The target is an alpha/beta hydrolase family protein from Ruminococcus.

Target sequence: MKILNIHGFRGSAENAAFGALTAIGHDVVSPPFDYDAVAPDEVAEKLRGIITEYTPQYIVGTSYGGFFAAVLSAETGIPAVLVNPCLMPFYHLPLLGYEGDIAPMVRLFGELAKADRSIIHCIIGGSDELIDTHSLETNYYGADNITVIPEGLHSGATLPLTEYFLEVIR

Starting minibinder sequence: SDFLAIFDAYPRIVRRIMEAREESGDDSEELEEKVDKILEKIASQFIKEARKELIKEALEELQ

Folding the sequences together gives this model.
């Protein structure tokens, strides 16, 4: 399948999710972002352009990339798969050292009002050391669409992503 | 759950504000700054609700 992969804050375009998706044999577009240099609304505009050009069948997002994946799924109706998503980036990113304006993140957060929760799947590390709000967000997408890995950490490398993506990306 | 309803409500409030700004036809930097300050207050309120729920969960674990 054709998949848009979105990496996390100060992460790599060739992250654990990228590795798992390509190992399965999917056609993956994984744009690199310097989130410290590109404002959130500019990131979203670039991603919208990629969606228009390449018409992905799924959007996969890790951490901060999970926020963008959820927003874009809400805007487009494309199914999304979220890996340890950071759905409150206006809260968490400043704590991680982000110094940019958070208002664009809040504007994008408004797009979640349009989300179809039935087409969004989420895998969570139950021992995630960075995102403390997962327990509050597990009900957002319906019980059948959330998978918690009890000993999983924030890093996607601690999660069974290949097995998970084989299950939820069809 | 009560938090799911809160999580649904806050994006809708933000979206309504953005729609109202678009409907005004005013794209001035002054209005944009005022809207951004309102959005930041809404985000602060949402963070407080989220933290309150985390405290509630922690207290329930003591039972």
């Amino acid at each position: 399948m054709k998949i848009l992969n979105i990496h996390g804050f100060r992460g790599s375009a060739e992250n654990a999710a990228f590795g798992a998706l390509t190992a399965i044999g999917h056609d993956v577009v994984s744009p690199p972002f310097d989130y410290d240099a590109v404002a959130p609304d500019e990131v979203a505009e670039k991603l919208r352009g990629i969606i228009t050009e390449y018409t992905p069948q799924y959007i996969v997002g890790t951490s901060y990339g999970g926020f963008f994946a959820a927003v874009l799924s809400a805007e487009t109706g494309i199914p999304a798969v979220l890996v340890n998503p950071c759905l409150m980036p206006f809260y968490h990113l400043p704590l991680l050292g982000y110094e940019g304006d958070i208002a664009p993140m809040v504007r994008l957060f408004g797009e979640l009002a349009k989300a179809d929760r039935s087409i969004i799947h989420c895998i969570i590390g139950g021992s995630d050391e960075l995102i403390d709000t997962h327990s509050l967000e597990t009900n957002y997408y319906g019980a059948d669409n959330i998978t918690v890995i009890p000993e999983g950490l924030h890093s996607g490398a601690t999660l069974p992503l290949t097995e998970y993506f084989l299950e939820v990306i069809r | 759950s009560d938090f799911l309803a809160i999580f649904d409500a806050y994006p809708r409030i933000v979206r309504r504000i953005m729609e109202a700004r678009e409907e005004s036809g005013d794209d001035s930097e002054e209005l944009e700054e005022k809207v951004d300050k309102i959005l930041e207050k809404i985000a602060s309120q949402f963070i407080k609700e989220a933290r309150k729920e985390l405290i509630k969960e922690a207290l329930e674990e003591l039972q």

All structures and binding effects described here are inferred by computation, not measured.

Round 1 tests p.Leu39Glu, and the predicted binding outlook is strongly negative. Leu39, in binder helix 2, rests against target Val106 and Arg107, and the variant cannot be placed reliably on the target. Despite the nearby arginine, the site probably needs a nonpolar side chain. The starting sequence remains the working design.

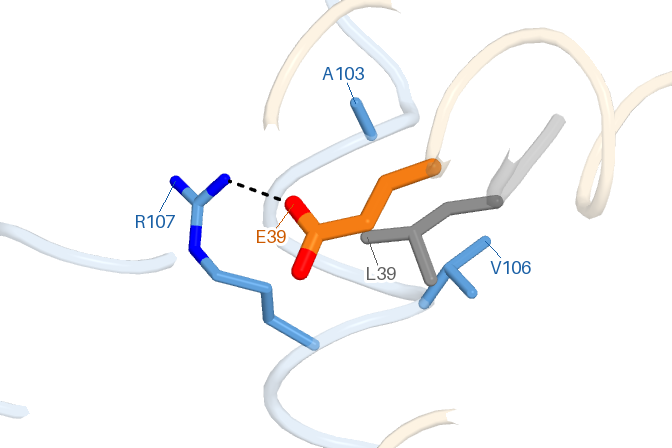
p.Leu39Glu near target Ala103, Val106 and Arg107, with the old side chain gray, the new one orange and target residues blue. The close-ups each come from a single predicted structure, whose polar contacts are dashed; the text goes by what most predictions agree on, which may be fewer bonds.

In round 2, the computed effect of p.Met18Asp on binding is sharply negative. Met18, in binder helix 1, lies along target Arg107; with aspartate, no dependable binding mode emerges. A short carboxylate presumably cannot replace methionine's long, flexible packing surface. Met18 stays.

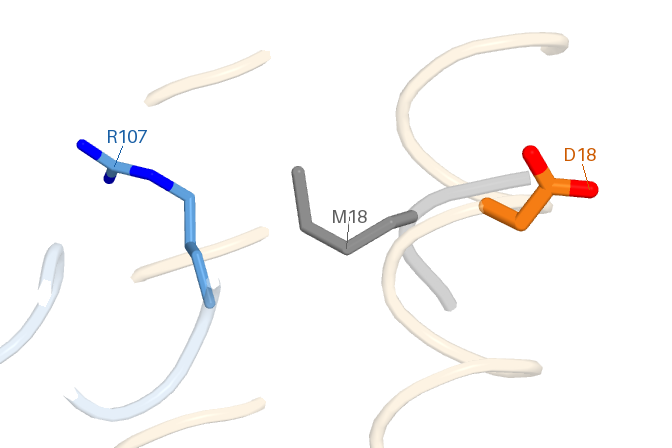
p.Met18Asp, superposed on the earlier pose, beside target Arg107.

In round 3, the variant carrying p.Pro11Asn and p.Glu40Asp is predicted to lose considerable affinity. In binder helix 1, Pro11 touches target Phe109, Gly110, Leu112 and Ala113; asparagine gives up Gly110 but hydrogen-bonds to the Phe109 backbone. In helix 2, the shorter Asp40 only grazes target Ile102 and Ala103, which glutamate packs against. Looser packing may outweigh the new bond, although the two effects cannot be separated. Neither substitution is kept.

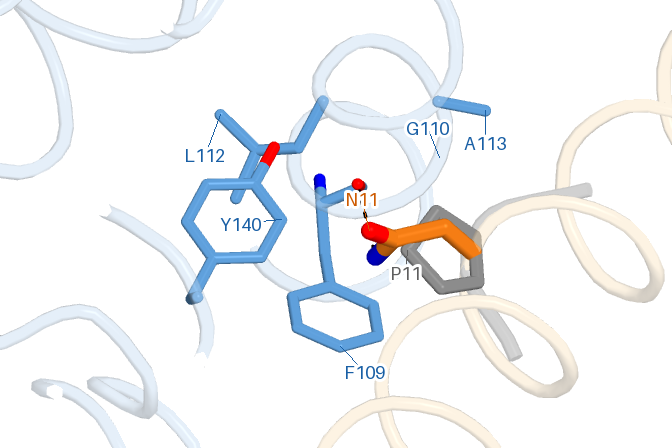
p.Pro11Asn among target Phe109, Gly110, Leu112, Ala113 and Tyr140.

Round 4 swaps in p.Arg12Tyr and p.Glu57Leu, and modelled binding ends up far weaker. Binder Arg12 (helix 1) contacts target Ala113, and binder Glu57 (helix 2) hydrogen-bonds to target Ser135. Leucine's side chain cannot form that bond, but the variant yields no trustworthy complex, so the cause is unresolved. Both are discarded.

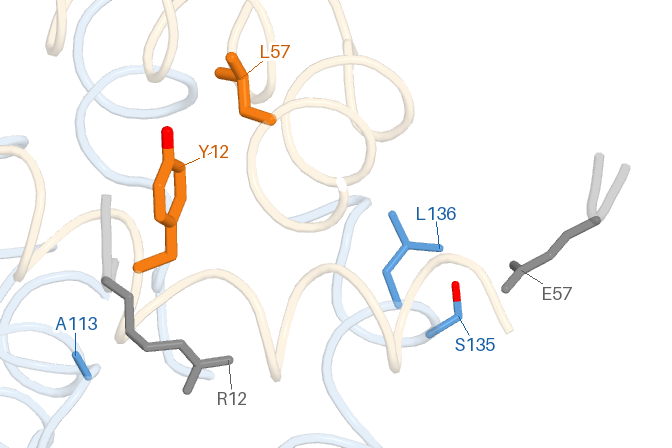
p.Arg12Tyr and p.Glu57Leu, superposed on the earlier pose, with target Ala113, Ser135 and Leu136.

The round 5 variant, p.Leu4Ala with p.Ala43Leu, is expected to bind much more weakly than the working design. Trimming binder Leu4 in helix 1 preserves contact with target Asn139 but not Tyr140. In helix 2, Leu43 meets target Phe90 and Val106 as alanine does, yet binder Asp36, Leu39 and Glu40 lose target Ala103, Val106 and Ile102, respectively. The added bulk may lever this stretch away. The pair is dropped.

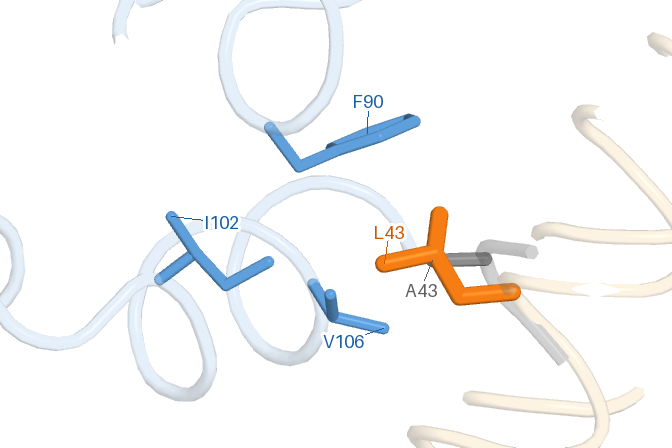
p.Ala43Leu with target Phe90, Ile102 and Val106.

With p.Pro11Val in place in round 6, the binder is predicted to outbind the working design. Valine retains proline's contacts with target Phe109, Gly110, Leu112 and Ala113, and binder Phe7 now reaches target Leu112. Valine restores the backbone NH that proline lacks and, unlike asparagine, is nonpolar, which plausibly suits both the helix and this patch. The variant becomes the working design.

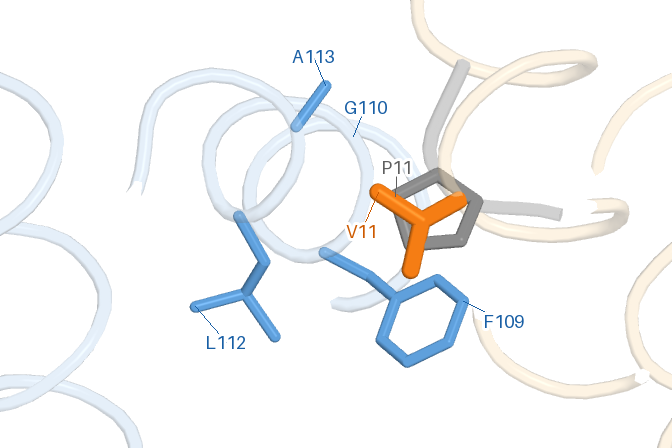
p.Pro11Val with target Phe109, Gly110, Leu112 and Ala113.

For p.Phe46Gln, in round 7, the computed binding outlook is very poor. Phe46, in binder helix 2, sits against target Met88, Phe90 and Phe109, whereas the variant finds no convincing placement. Burying a polar amide among these hydrophobic side chains is probably costly. The substitution is rejected.

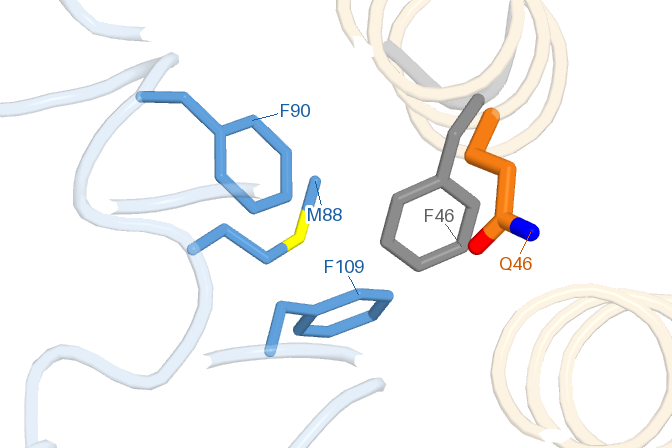
p.Phe46Gln, superposed on the earlier pose, with target Met88, Phe90 and Phe109.

In round 8, the predicted effect of p.Ser44Ala on binding is neutral. Neither residue at this helix 2 position makes lasting contact with the target, so the hydroxyl seems dispensable. The working design retains Ser44.

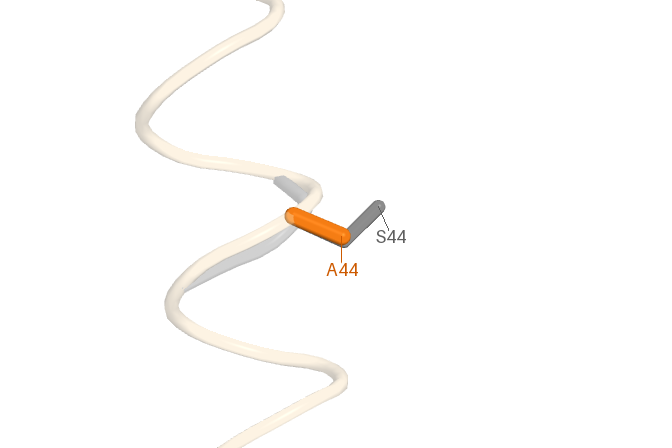
p.Ser44Ala, with no target residue near enough to draw.

In round 9, the p.Arg15Asp variant roughly keeps its predicted affinity. Arg15, in binder helix 1, forms a salt bridge with target Glu111 but lies near the like-charged Lys114. Aspartate pairs with Lys114 instead and still touches target Gly110 and Ala113. Trading one ion pair for another apparently balances out, and Arg15 stays.

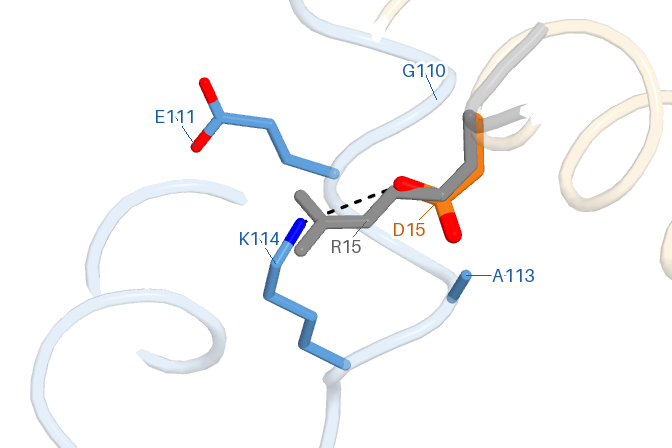
p.Arg15Asp with target Gly110, Glu111, Ala113 and Lys114.

Round 10 swaps p.Ile47Val and p.Leu54Tyr into helix 2, and the binder ends up much weaker in the prediction. Valine keeps isoleucine's partners, target Phe90 and Tyr91, while tyrosine retains target Leu136 but loses Asp132. Binder Ala50 also leaves target Met88, and binder Glu57 loses its bond to target Ser135. The larger ring may displace this end of the helix, though the smaller valine could contribute. Neither is adopted.

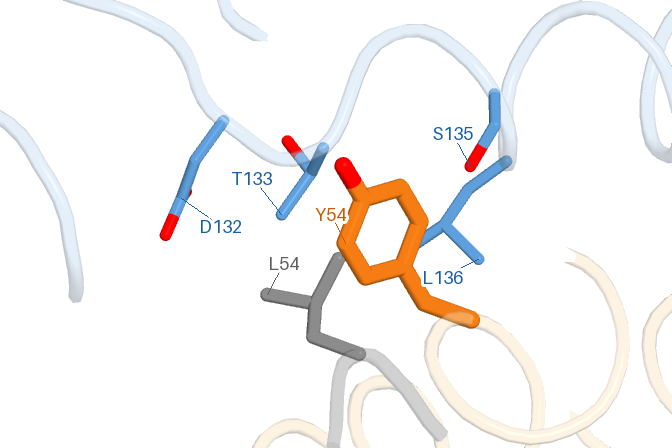
p.Leu54Tyr with target Asp132, Thr133, Ser135 and Leu136.

The round 11 variant, p.Arg51Phe with p.Glu57Thr, is expected to show far weaker binding than the working design. In binder helix 2, Phe51 contacts target Tyr91, Asp132 and Thr133 but lacks arginine's hydrogen bond to Tyr91, and Thr57 no longer engages target Ser135. Binder Val11 also loses target Gly110 and Leu112, and binder Ala50 loses target Met88. The new packing seemingly fails to offset these losses, and both substitutions are set aside.

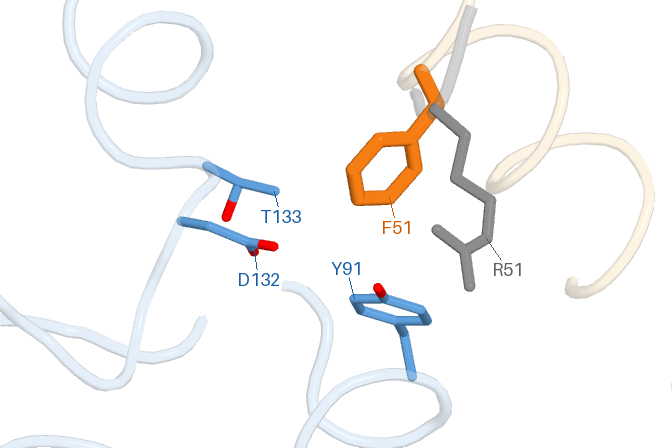
p.Arg51Phe with target Tyr91, Asp132 and Thr133.

With p.Arg21Ala and p.Phe46Leu in place in round 12, the binder is computed to outbind the working design. Position 21, in helix 1, has no persistent target contact before or after. Leu46 keeps phenylalanine's partners, target Met88, Phe90 and Phe109. Binder Phe3 and Phe7 gain Met88 as binder Ala50 loses it, and binder Leu4 reaches target Glu137. A smaller hydrophobic residue may let helix 1 settle closer, but neither substitution is tested alone. Both enter the working design.

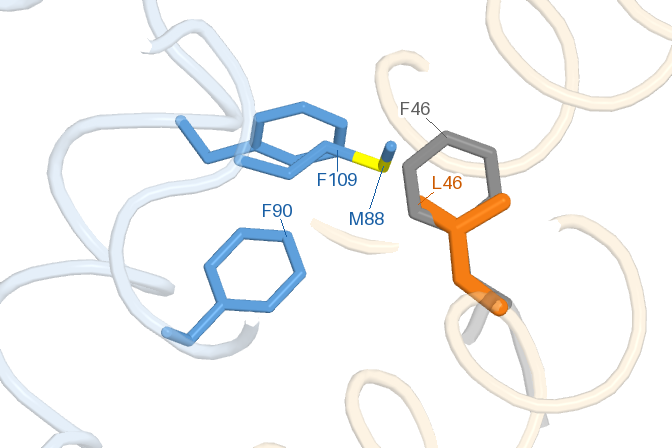
p.Phe46Leu with target Met88, Phe90 and Phe109.

Round 13 tests p.Leu4Glu, and the predicted binding outlook is neutral. Binder Leu4 touches target Glu137, Asn139 and Tyr140, whereas glutamate keeps only Asn139. The lost contacts thus seem to matter little, which points to p.Ala43Leu as the likelier problem in round 5. Leu4 is retained.

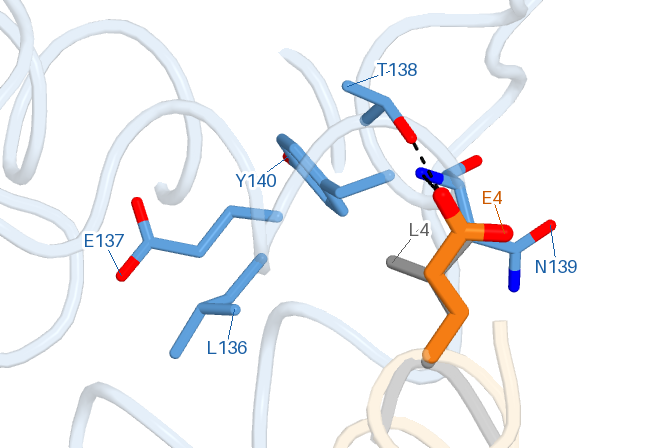
p.Leu4Glu with target Leu136 through Tyr140.

In round 14, the modelled effect of p.Glu40Phe with p.Leu46Tyr is strongly negative. Binder Glu40 lies against target Ile102 and Ala103, and binder Leu46 against target Met88, Phe90 and Phe109; the variant has no well-defined bound arrangement. Since phenylalanine fits at position 46, tyrosine's hydroxyl is a plausible liability, as is a bulky ring at position 40. Neither is carried forward.

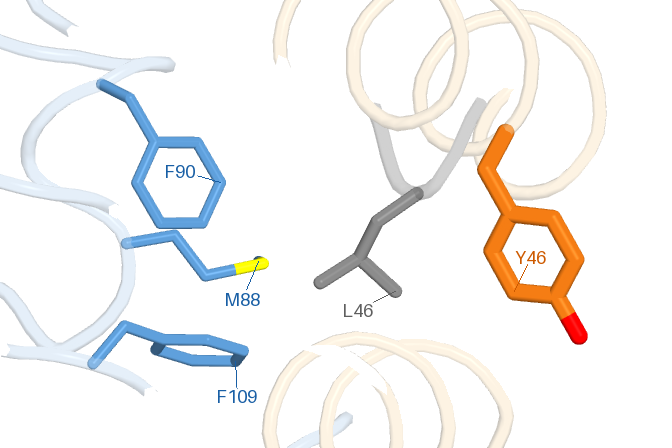
p.Leu46Tyr, superposed on the earlier pose, with target Met88, Phe90 and Phe109.

In round 15, the p.Phe7Glu variant loses much of its predicted affinity. Phe7, in binder helix 1, nestles among target Met88, Phe109 and Tyr140, and with glutamate no reliable complex is obtained. Removing the ring and placing a charge in nonpolar surroundings probably both hurt. Phe7 stays.

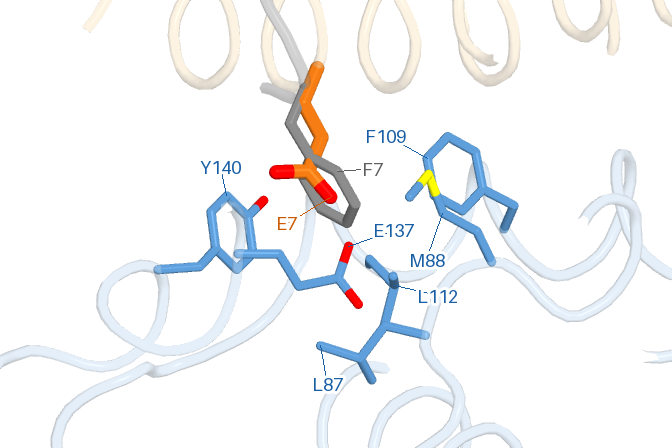
p.Phe7Glu, superposed on the earlier pose, with target residues including Met88, Phe109 and Tyr140.

Round 16 swaps in p.Ala43Pro and p.Glu53Asp, and computed binding ends up far weaker. Binder Ala43 touches target Phe90, and binder Glu53 touches target Leu136. Proline may distort helix 2 and aspartate may fall short of Leu136, but the variant's placement is too uncertain to tell. Both are rejected.

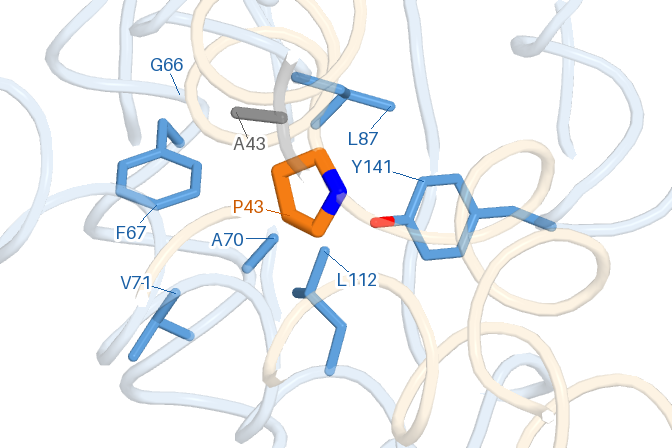
p.Ala43Pro, superposed on the earlier pose, with target residues including Phe67, Leu87 and Leu112.

The best design overall carries p.Pro11Val, p.Arg21Ala and p.Phe46Leu, and is predicted to bind better than the starting design.

Final sequence: SDFLAIFDAYVRIVRRIMEAAEESGDDSEELEEKVDKILEKIASQLIKEARKELIKEALEELQ

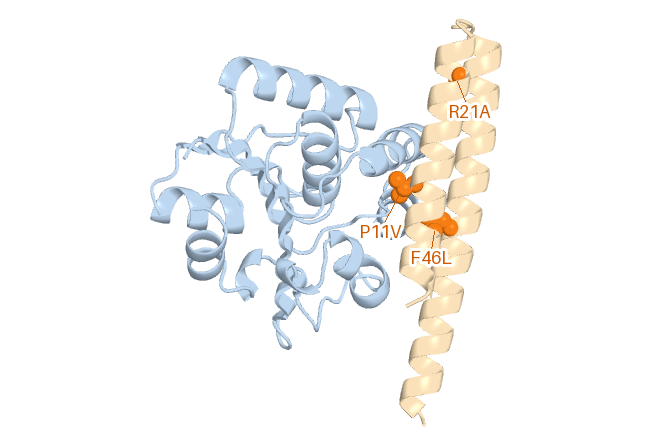
The final complex, with the target pale blue, the binder pale orange and side chains that differ from the start as orange spheres.

The predictions favor a binder that covers target Met88, Phe90, Val106 and Phe109 with nonpolar side chains: phenylalanine at binder position 7, valine at 11, leucine at 39, and leucine or phenylalanine at 46. They also favor methionine over aspartate at 18, against target Arg107. Paired substitutions suggest, less firmly, keeping a small alanine at 43, leucine at 54, and the polar Arg51 and Glu57 facing target Tyr91 and Ser135. Binder positions 4, 15 and 44 tolerate the single substitutions tried. The predictions disfavor acidic residues at 7, 18 and 39, polar groups at 46, and probably bulk or proline at 43.